# Substitutions in a minibinder against a Bacillaceae DUF2487 domain-containing protein

Target sequence: MKWAANDALALEKEKQYIDTLVVPLIPAGLAPSMLENIQAGEFAMLLSEELERQLRGRIMLSPPFTYLPQEEHALIRLMEWKKDAEADFKHIVFLTTDSIWKTAGGDLQKNVIWIPSIPLQNLDREVTGQLLESHLQQIMNILLQFWNCK

Starting binder: NEAEYIERQAPEKYRFLKRARKRSGKSSKEFKKGLREWRREAKKAGDIDSVFRLFFQARQKFFQ

A model of the two together, with the target as the first chain:
């Protein structure tokens, strides 16, 4: 389900089956690597949107969690998001292309799916679609493990 | 009831598999067979985890 009123109305009967929250983690820092942050966030959003489209009826796509790369309390803020979401979702996924989250540690590490970022601006639409499909297959394999785990 | 859930989800999954079929070069006959198999087996399994596991298996046939 997208974070949109029309989707919430259209999927009203699916609400009891929507047990998985996907939260894109988006770096919003301007320095030192603004372009890298834009590319990482753009790719994470594209993956998250396509993932919801294909797994519609089970996945809720959350508004993105945005952070500054130098932010000291990003981990604490994300733990608060996880705690709040656990009231409504059995499975919570933090989808990111930023390597800072590969080693987040602690309880959050189990929820993080990290995918390497690929610059989209130099690729044609067919190549972009093939890369998205490859990464979606990786994410779906991880989701199947989460869903089959007791 | 998971059978009703499957019937509500089938149109979206059908559209996705049709697009995936176009990229994979699979015939329309193989695609329609794959969709019928998914609907039949998912209804027989009767749980949401099986619905998505079986959908993933059907999807893989179009991306191999």
């Amino acid at each position: 389900m997208k974070w949109a009123a029309n989707d919430a109305l259209a999927l009203e009967k699916e609400k009891q089956y929507i047990d998985t929250l996907v939260v894109p983690l988006i770096p919003a820092g301007l320095a030192p690597s603004m372009l890298e942050n834009i590319q990482a966030g753009e790719f994470a959003m594209l993956l998250s949107e396509e993932l919801e489209r294909q797994l519609r009826g089970r996945i809720m796509l959350s508004p993105p969690f945005t952070y500054l790369p130098q932010e000291e309390h990003a981990l604490i803020r994300l733990m608060e998001w996880k705690k709040d979401a656990e009231a409504d979702f059995k499975h919570i996924v933090f989808l990111t292309t930023d390597s800072i989250w590969k080693t987040a540690g602690g309880d959050l590490q189990k929820n993080v799916i990290w995918i390497p970022s690929i610059p989209l601006q130099n690729l044609d639409r067919e190549v972009t679609g093939q890369l998205l499909e490859s990464h979606l297959q990786q994410i779906m394999n991880i989701l199947l493990q989460f869903w089959n785990c007791k | 009831n998971e059978a009703e859930y499957i019937e509500r989800q089938a149109p979206e999954k059908y559209r996705f598999l049709k697009r995936a079929r176009k990229r994979s070069g699979k015939s329309s006959k193989e695609f329609k067979k794959g969709l019928r198999e998914w609907r039949r087996e998912a209804k027989k399994a009767g749980d949401i985890d099986s619905v998505f596991r079986l959908f993933f298996q059907a999807r893989q046939k179009f991306f191999q």

All structures and binding outcomes here are computed predictions, not measurements.

## 1. F56→I

Binder F56, in helix 3, rests against target M140 and L144. The F56→I mutant shows improved predicted binding and becomes the working design. Isoleucine keeps both contacts and adds target L55, while binder R59 gains a hydrogen bond to target Q137. A compact, branched side chain probably fits this hydrophobic patch better than a flat ring.

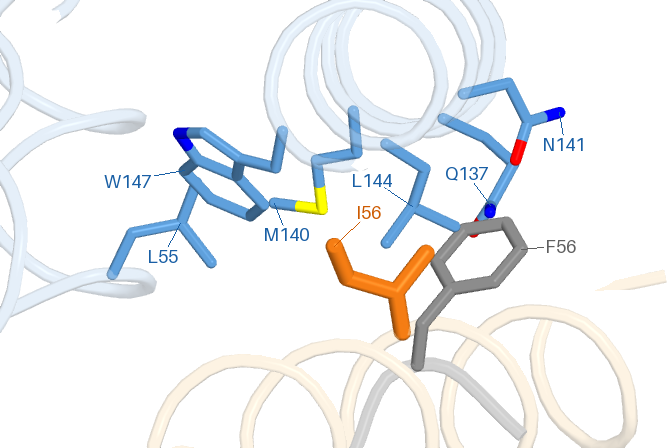
F56→I near target L55, M140 and L144, with the old side chain gray, the new one orange and target residues blue. Only one of the repeated predictions is pictured each time, with dashes for its possible hydrogen bonds; the description keeps to bonds found in a majority of the models.

## 2. R59→W

Binder R59, in helix 3, hydrogen-bonds to target Q54 and Q137, forms a salt bridge with E133 and lies against M140. R59→W is one to drop, with far weaker predicted binding. No reliable bound arrangement emerges, plausibly because a rigid, neutral ring cannot replace arginine's charged, polar contacts.

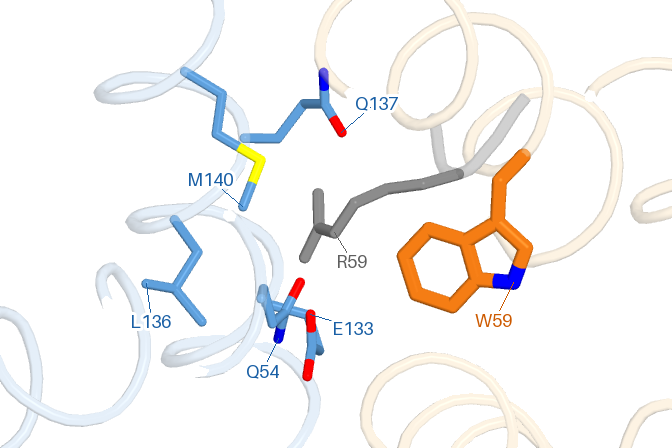
R59→W laid onto the earlier pose, with target Q54, E133, Q137 and M140.

## 3. R8→N

Binder R8, in helix 1, forms a salt bridge with target E14. With R8→N in place, predicted binding is about the same, so arginine stays. Asparagine makes no lasting target contact, suggesting that this salt bridge contributes little.

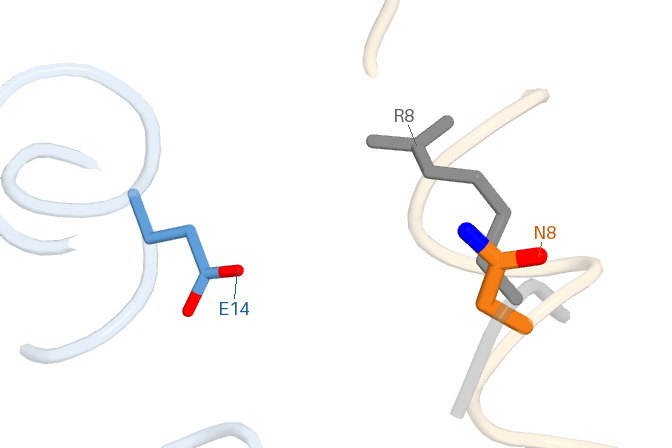
R8→N beside target E14.

## 4. F16→D

Binder F16, in helix 1, leans on target R53 and Q54. The F16→D mutant is expected to be on par with the working design and is not adopted. Aspartate only grazes those residues, so the ring's packing appears dispensable.

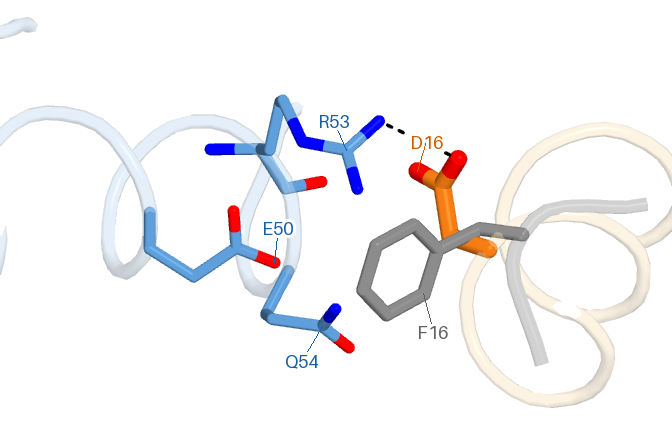
F16→D with target E50, R53 and Q54.

## 5. R59→K

Here lysine replaces the binder arginine that contacts target Q54, E133, Q137 and M140. The mutant shows essentially unchanged predicted binding, and R59 stays. Lysine loses the hydrogen bond to Q137 but keeps the one to Q54, the E133 salt bridge and the M140 packing. A long, positively charged side chain seems to be enough.

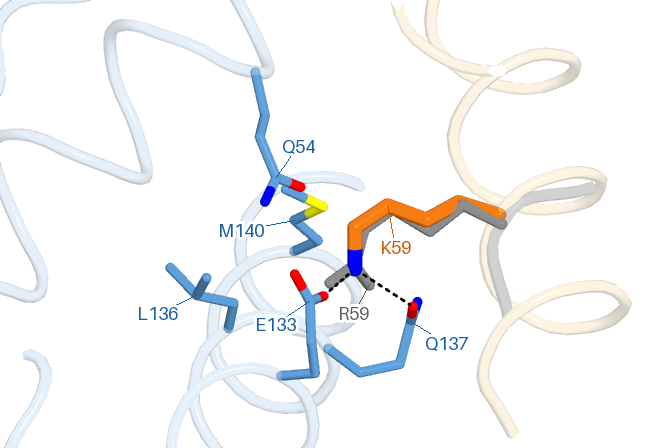
R59→K among target Q54, E133, Q137 and M140.

## 6. R59→A

This substitution trims binder R59, with its salt bridge to target E133 and neighboring hydrogen bonds, to a methyl group. It is another to drop, as predicted binding is far worse. The model finds no dependable pose. Alanine adds no bulk, so the missing arginine interactions are the likely cause.

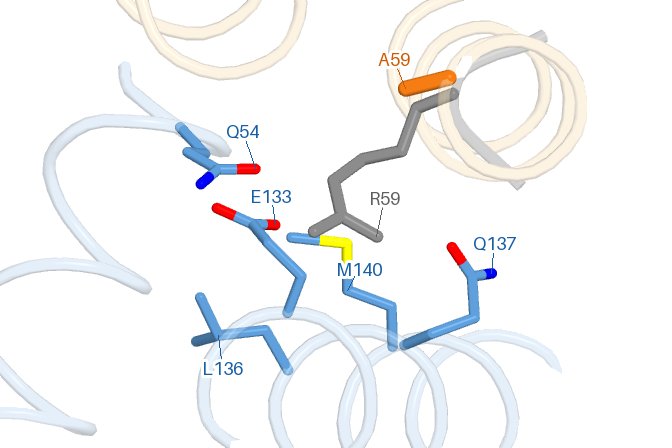
R59→A overlaid on the earlier pose, near target Q54, E133, Q137 and M140.

## 7. F63→L

Binder F63, near the end of helix 3, sits against target E133. With F63→L in place, the binder is predicted to bind better, and this becomes the working design. Leucine keeps that contact, binder R19 gains a salt bridge to E133, and binder I56 reaches target W147. The smaller side chain may let the helix settle more snugly.

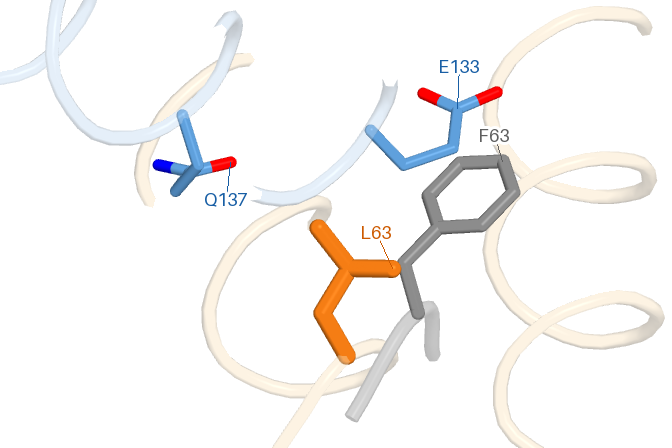
F63→L next to target E133 and Q137.

## 8. E2→L

Binder E2, at the start of helix 1, touches target Y17 and hydrogen-bonds to it through the backbone. E2→L is predicted to bind more loosely than the working design and is discarded. Leucine preserves both interactions, so the local contacts do not explain the result. Farther away, contacts shuffle, and binder R19 loses its salt bridge to target E133.

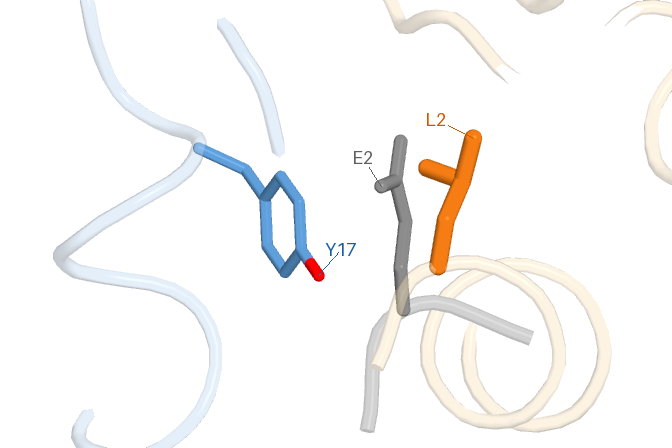
E2→L beside target Y17.

## 9. Q9→A

Binder Q9, in helix 1, only brushes target R56 and G57. The Q9→A mutant shows reduced predicted binding and is set aside. Alanine has no persistent target contact, but losing so faint a touch offers little explanation.

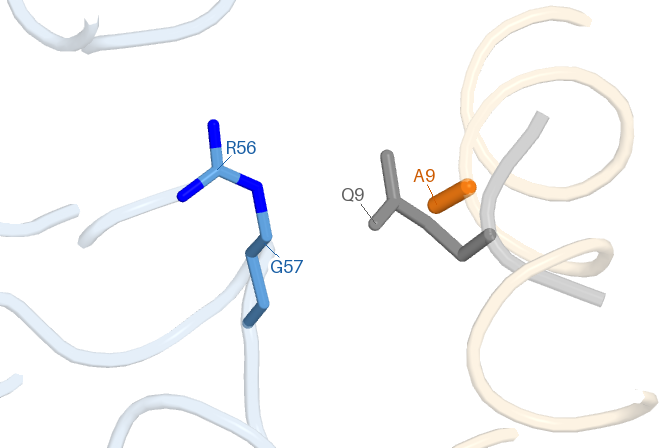
Q9→A near target R56 and G57.

## 10. A20→L

Binder A20, in helix 1, makes no consistent contact with the target. A20→L is a keeper, with better predicted binding, and joins the working design. Leucine reaches target E133, presumably covering the nonpolar stem of its side chain. The gain comes even though binder R19 loses salt bridges to target E50 and E133.

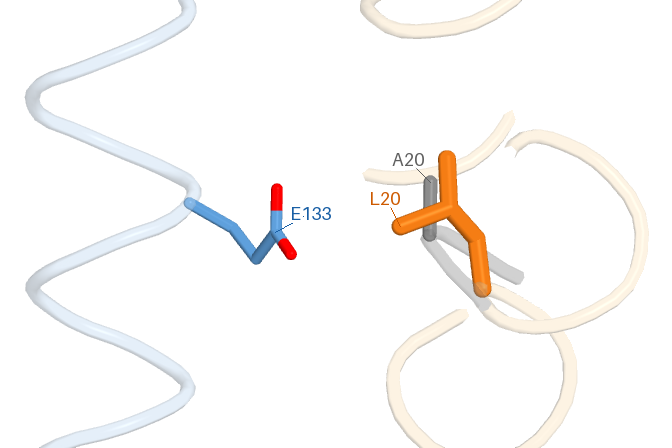
A20→L with target E133.

## 11. Q57→N

Binder Q57, in helix 3, has no stable target contact. With Q57→N in place, predicted binding is about the same, so glutamine remains. Asparagine just skims target L144, consistent with a position at the margin of the interface.

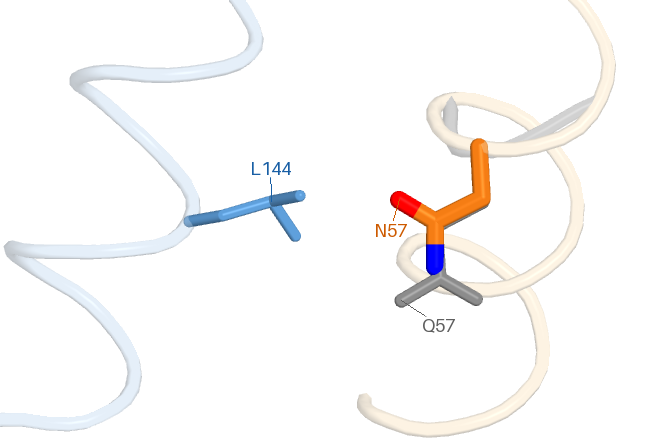
Q57→N near target L144.

## 12. Q60→E

Binder Q60, in helix 3, lies against target Q137 and makes a backbone hydrogen bond to it. Q60→E is expected to bind less tightly than the working design and is not kept. Glutamate retains both interactions and adds a hydrogen bond to target N141, so the contacts do not account for the decline. Placing a charge among neutral amides may carry a desolvation cost.

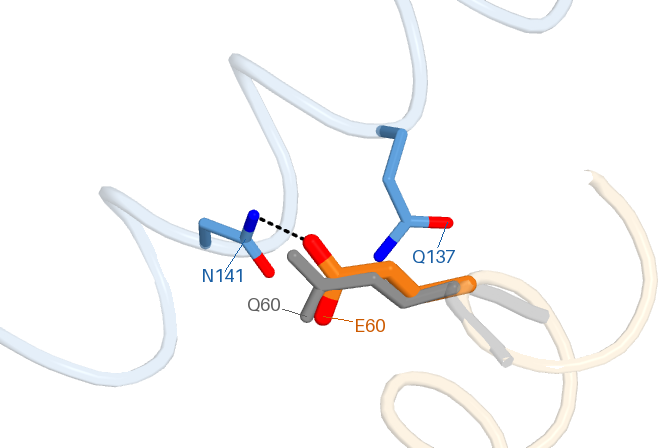
Q60→E with target Q137 and N141.

## 13. R59→Y

Tyrosine replaces binder R59, the partner of target Q54, E133, Q137 and M140. The mutant shows greatly reduced predicted binding and is rejected. The binder shifts, tyrosine lands on target L144, and binder K13 and R23 lose contacts. A hydroxyl on a ring is apparently no substitute for a flexible, charged side chain.

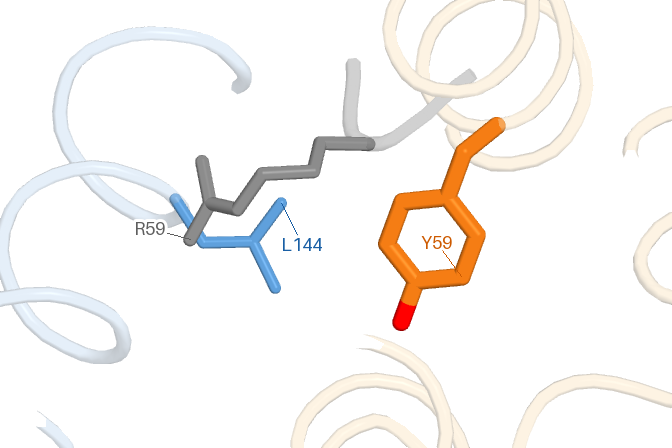
R59→Y near target L144, with the old binder laid onto the new pose.

## 14. R59→G

Glycine removes the binder side chain that links target Q54, E133, Q137 and M140. This is one to drop, with far poorer predicted binding. No trustworthy pose is found. Glycine may also weaken the helix, but the alanine result suggests that losing the side chain's interactions is enough.

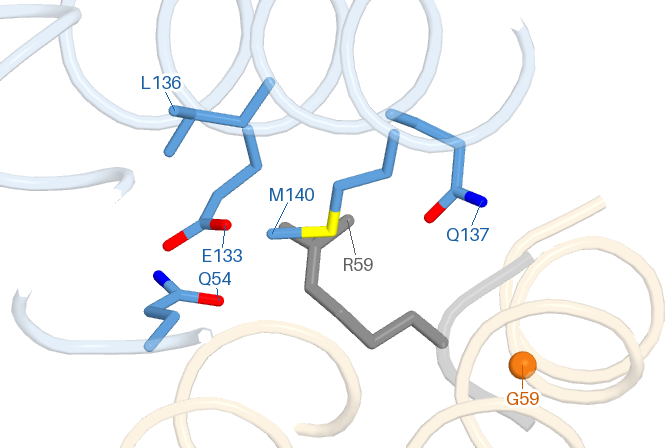
R59→G superimposed on the earlier pose, with target Q54, E133, Q137 and M140.

## 15. E12→R/D49→N/R53→E

Binder E12, in helix 1, grazes target R53 and R56. In helix 3, binder D49 forms a salt bridge with target R58, and binder R53 touches target L144. With all three substitutions in place, predicted binding is far worse, and none is carried forward.

Binder R12 pairs with target E14 but sits near the like charge of target R56. Binder N49 trades the salt bridge for hydrogen bonds to target R58 and the W147 backbone, while binder E53 still touches target L144. Repulsion and the lost salt bridge are both plausible causes, but neither is isolated.

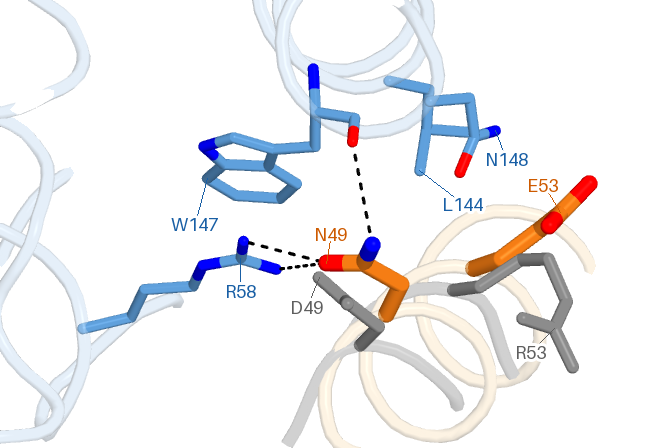
D49→N and R53→E with target R58, L144, W147 and N148.

## 16. F55→E

Binder F55, in helix 3, packs against target Q54 and L55. F55→E is predicted to bind far more loosely than the working design and is discarded. Glutamate loses L55 and hardly reaches Q54, and binder K13 loses contacts with both residues too. A charged group is probably a poor cover for the target's leucine.

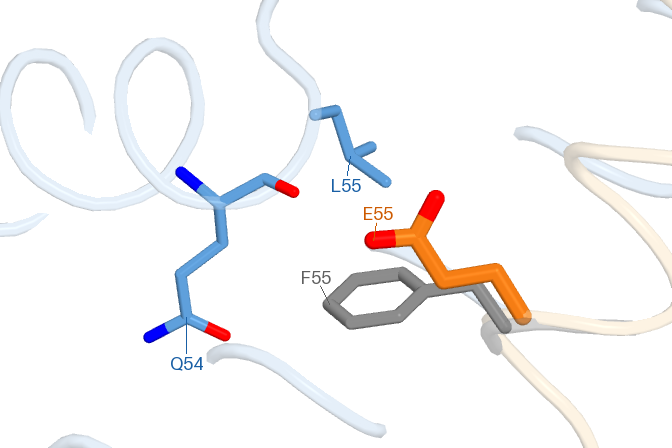
F55→E beside target Q54 and L55.

## 17. D49→N/V51→I/A58→I

All three positions lie in binder helix 3, where D49 pairs with target R58, while V51 and A58 make no regular target contact. The mutant shows much weaker predicted binding and is not adopted.

Binder N49 again swaps its salt bridge for hydrogen bonds, and neither isoleucine engages the target. D49→N now appears in two poor mutants, which makes it a suspect, though the added bulk could also disturb the binder's own packing.

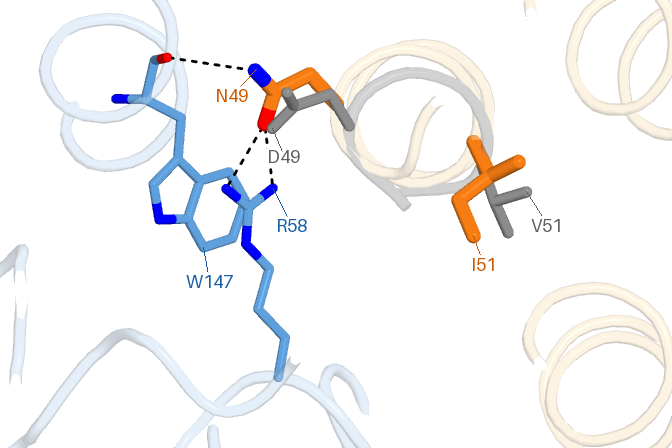
D49→N and V51→I with target R58 and W147.

## 18. R23→F/R53→E/Q60→E

Binder R23, in helix 1, touches target G129. Binder R53 contacts target L144, and binder Q60 packs and hydrogen-bonds with target Q137. The combination is a keeper, with better predicted binding, and becomes the working design.

Binder F23 spreads across target G129, Q130 and E133. Binder E53 keeps the L144 contact, and binder E60 adds a hydrogen bond to target N141. A ring lying on the flat surface around a glycine is an appealing explanation, especially as Q60→E alone fared worse. Still, R23→F is never tested alone, so the credit belongs to the set.

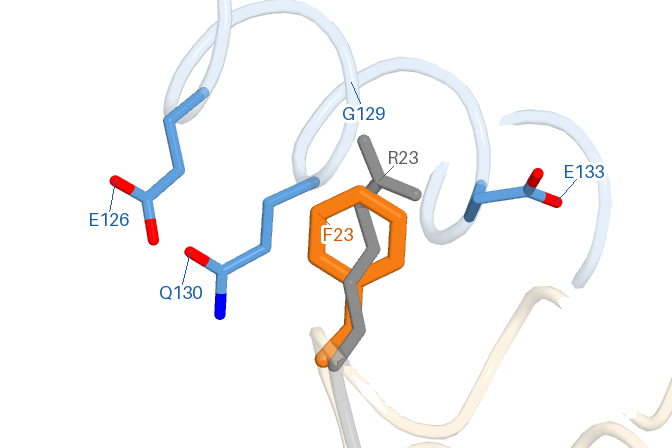
R23→F with target E126, G129, Q130 and E133.

## 19. L20→Q

Binder L20 rests on target E133. With L20→Q in place, predicted binding is far weaker, so leucine stays. Glutamine holds no steady contact, and binder F23 loses its hold on target Q130. Together with the earlier gain over alanine, this suggests that the position needs both reach and hydrophobicity.

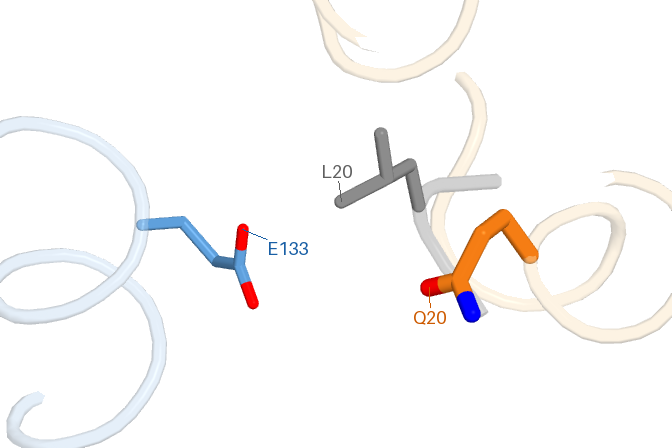
L20→Q near target E133.

## The resulting design and what the predictions favor

The best design overall is mutant 18, carrying A20→L/R23→F/R53→E/F56→I/Q60→E/F63→L. Its modelled interface is confident, and its predicted binding is far better than that of the starting binder.

Final binder: NEAEYIERQAPEKYRFLKRLRKFSGKSSKEFKKGLREWRREAKKAGDIDSVFELFIQAREKFLQ

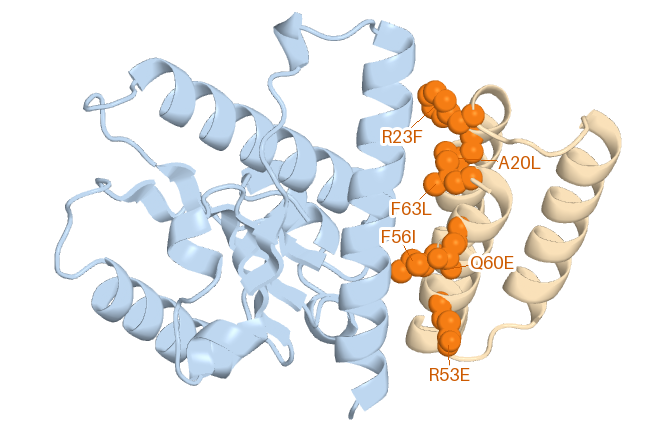
The final complex, with the target pale blue, the binder pale orange and side chains that differ from the start as orange spheres.

The predictions favor a long, positive side chain at binder position 59, pairing with target E133 and reaching Q54 and M140. Arginine and lysine both serve, whereas the aromatic and tiny residues tried fare far worse.

Around that anchor, they favor hydrophobic packing. Binder F55 covers target L55, and binder I56 fits among target L55, M140, L144 and W147. Leucines at binder positions 20 and 63 lie against target E133. Larger is not always better, since aliphatic residues outperform phenylalanine at both 56 and 63.

Binder F23, E53 and E60 are supported only as a group, and keeping binder D49 opposite target R58 is prudent but not established. Binder Y5, I48 and F52 contact the target but are untested. Binder positions 8, 16 and 57 tolerate the changes tried, while E2 and Q9 are best retained, for unclear reasons.

Above all, the predictions argue against removing the positive charge at binder position 59, or replacing the hydrophobic side chains at 20 and 55 with polar or charged ones.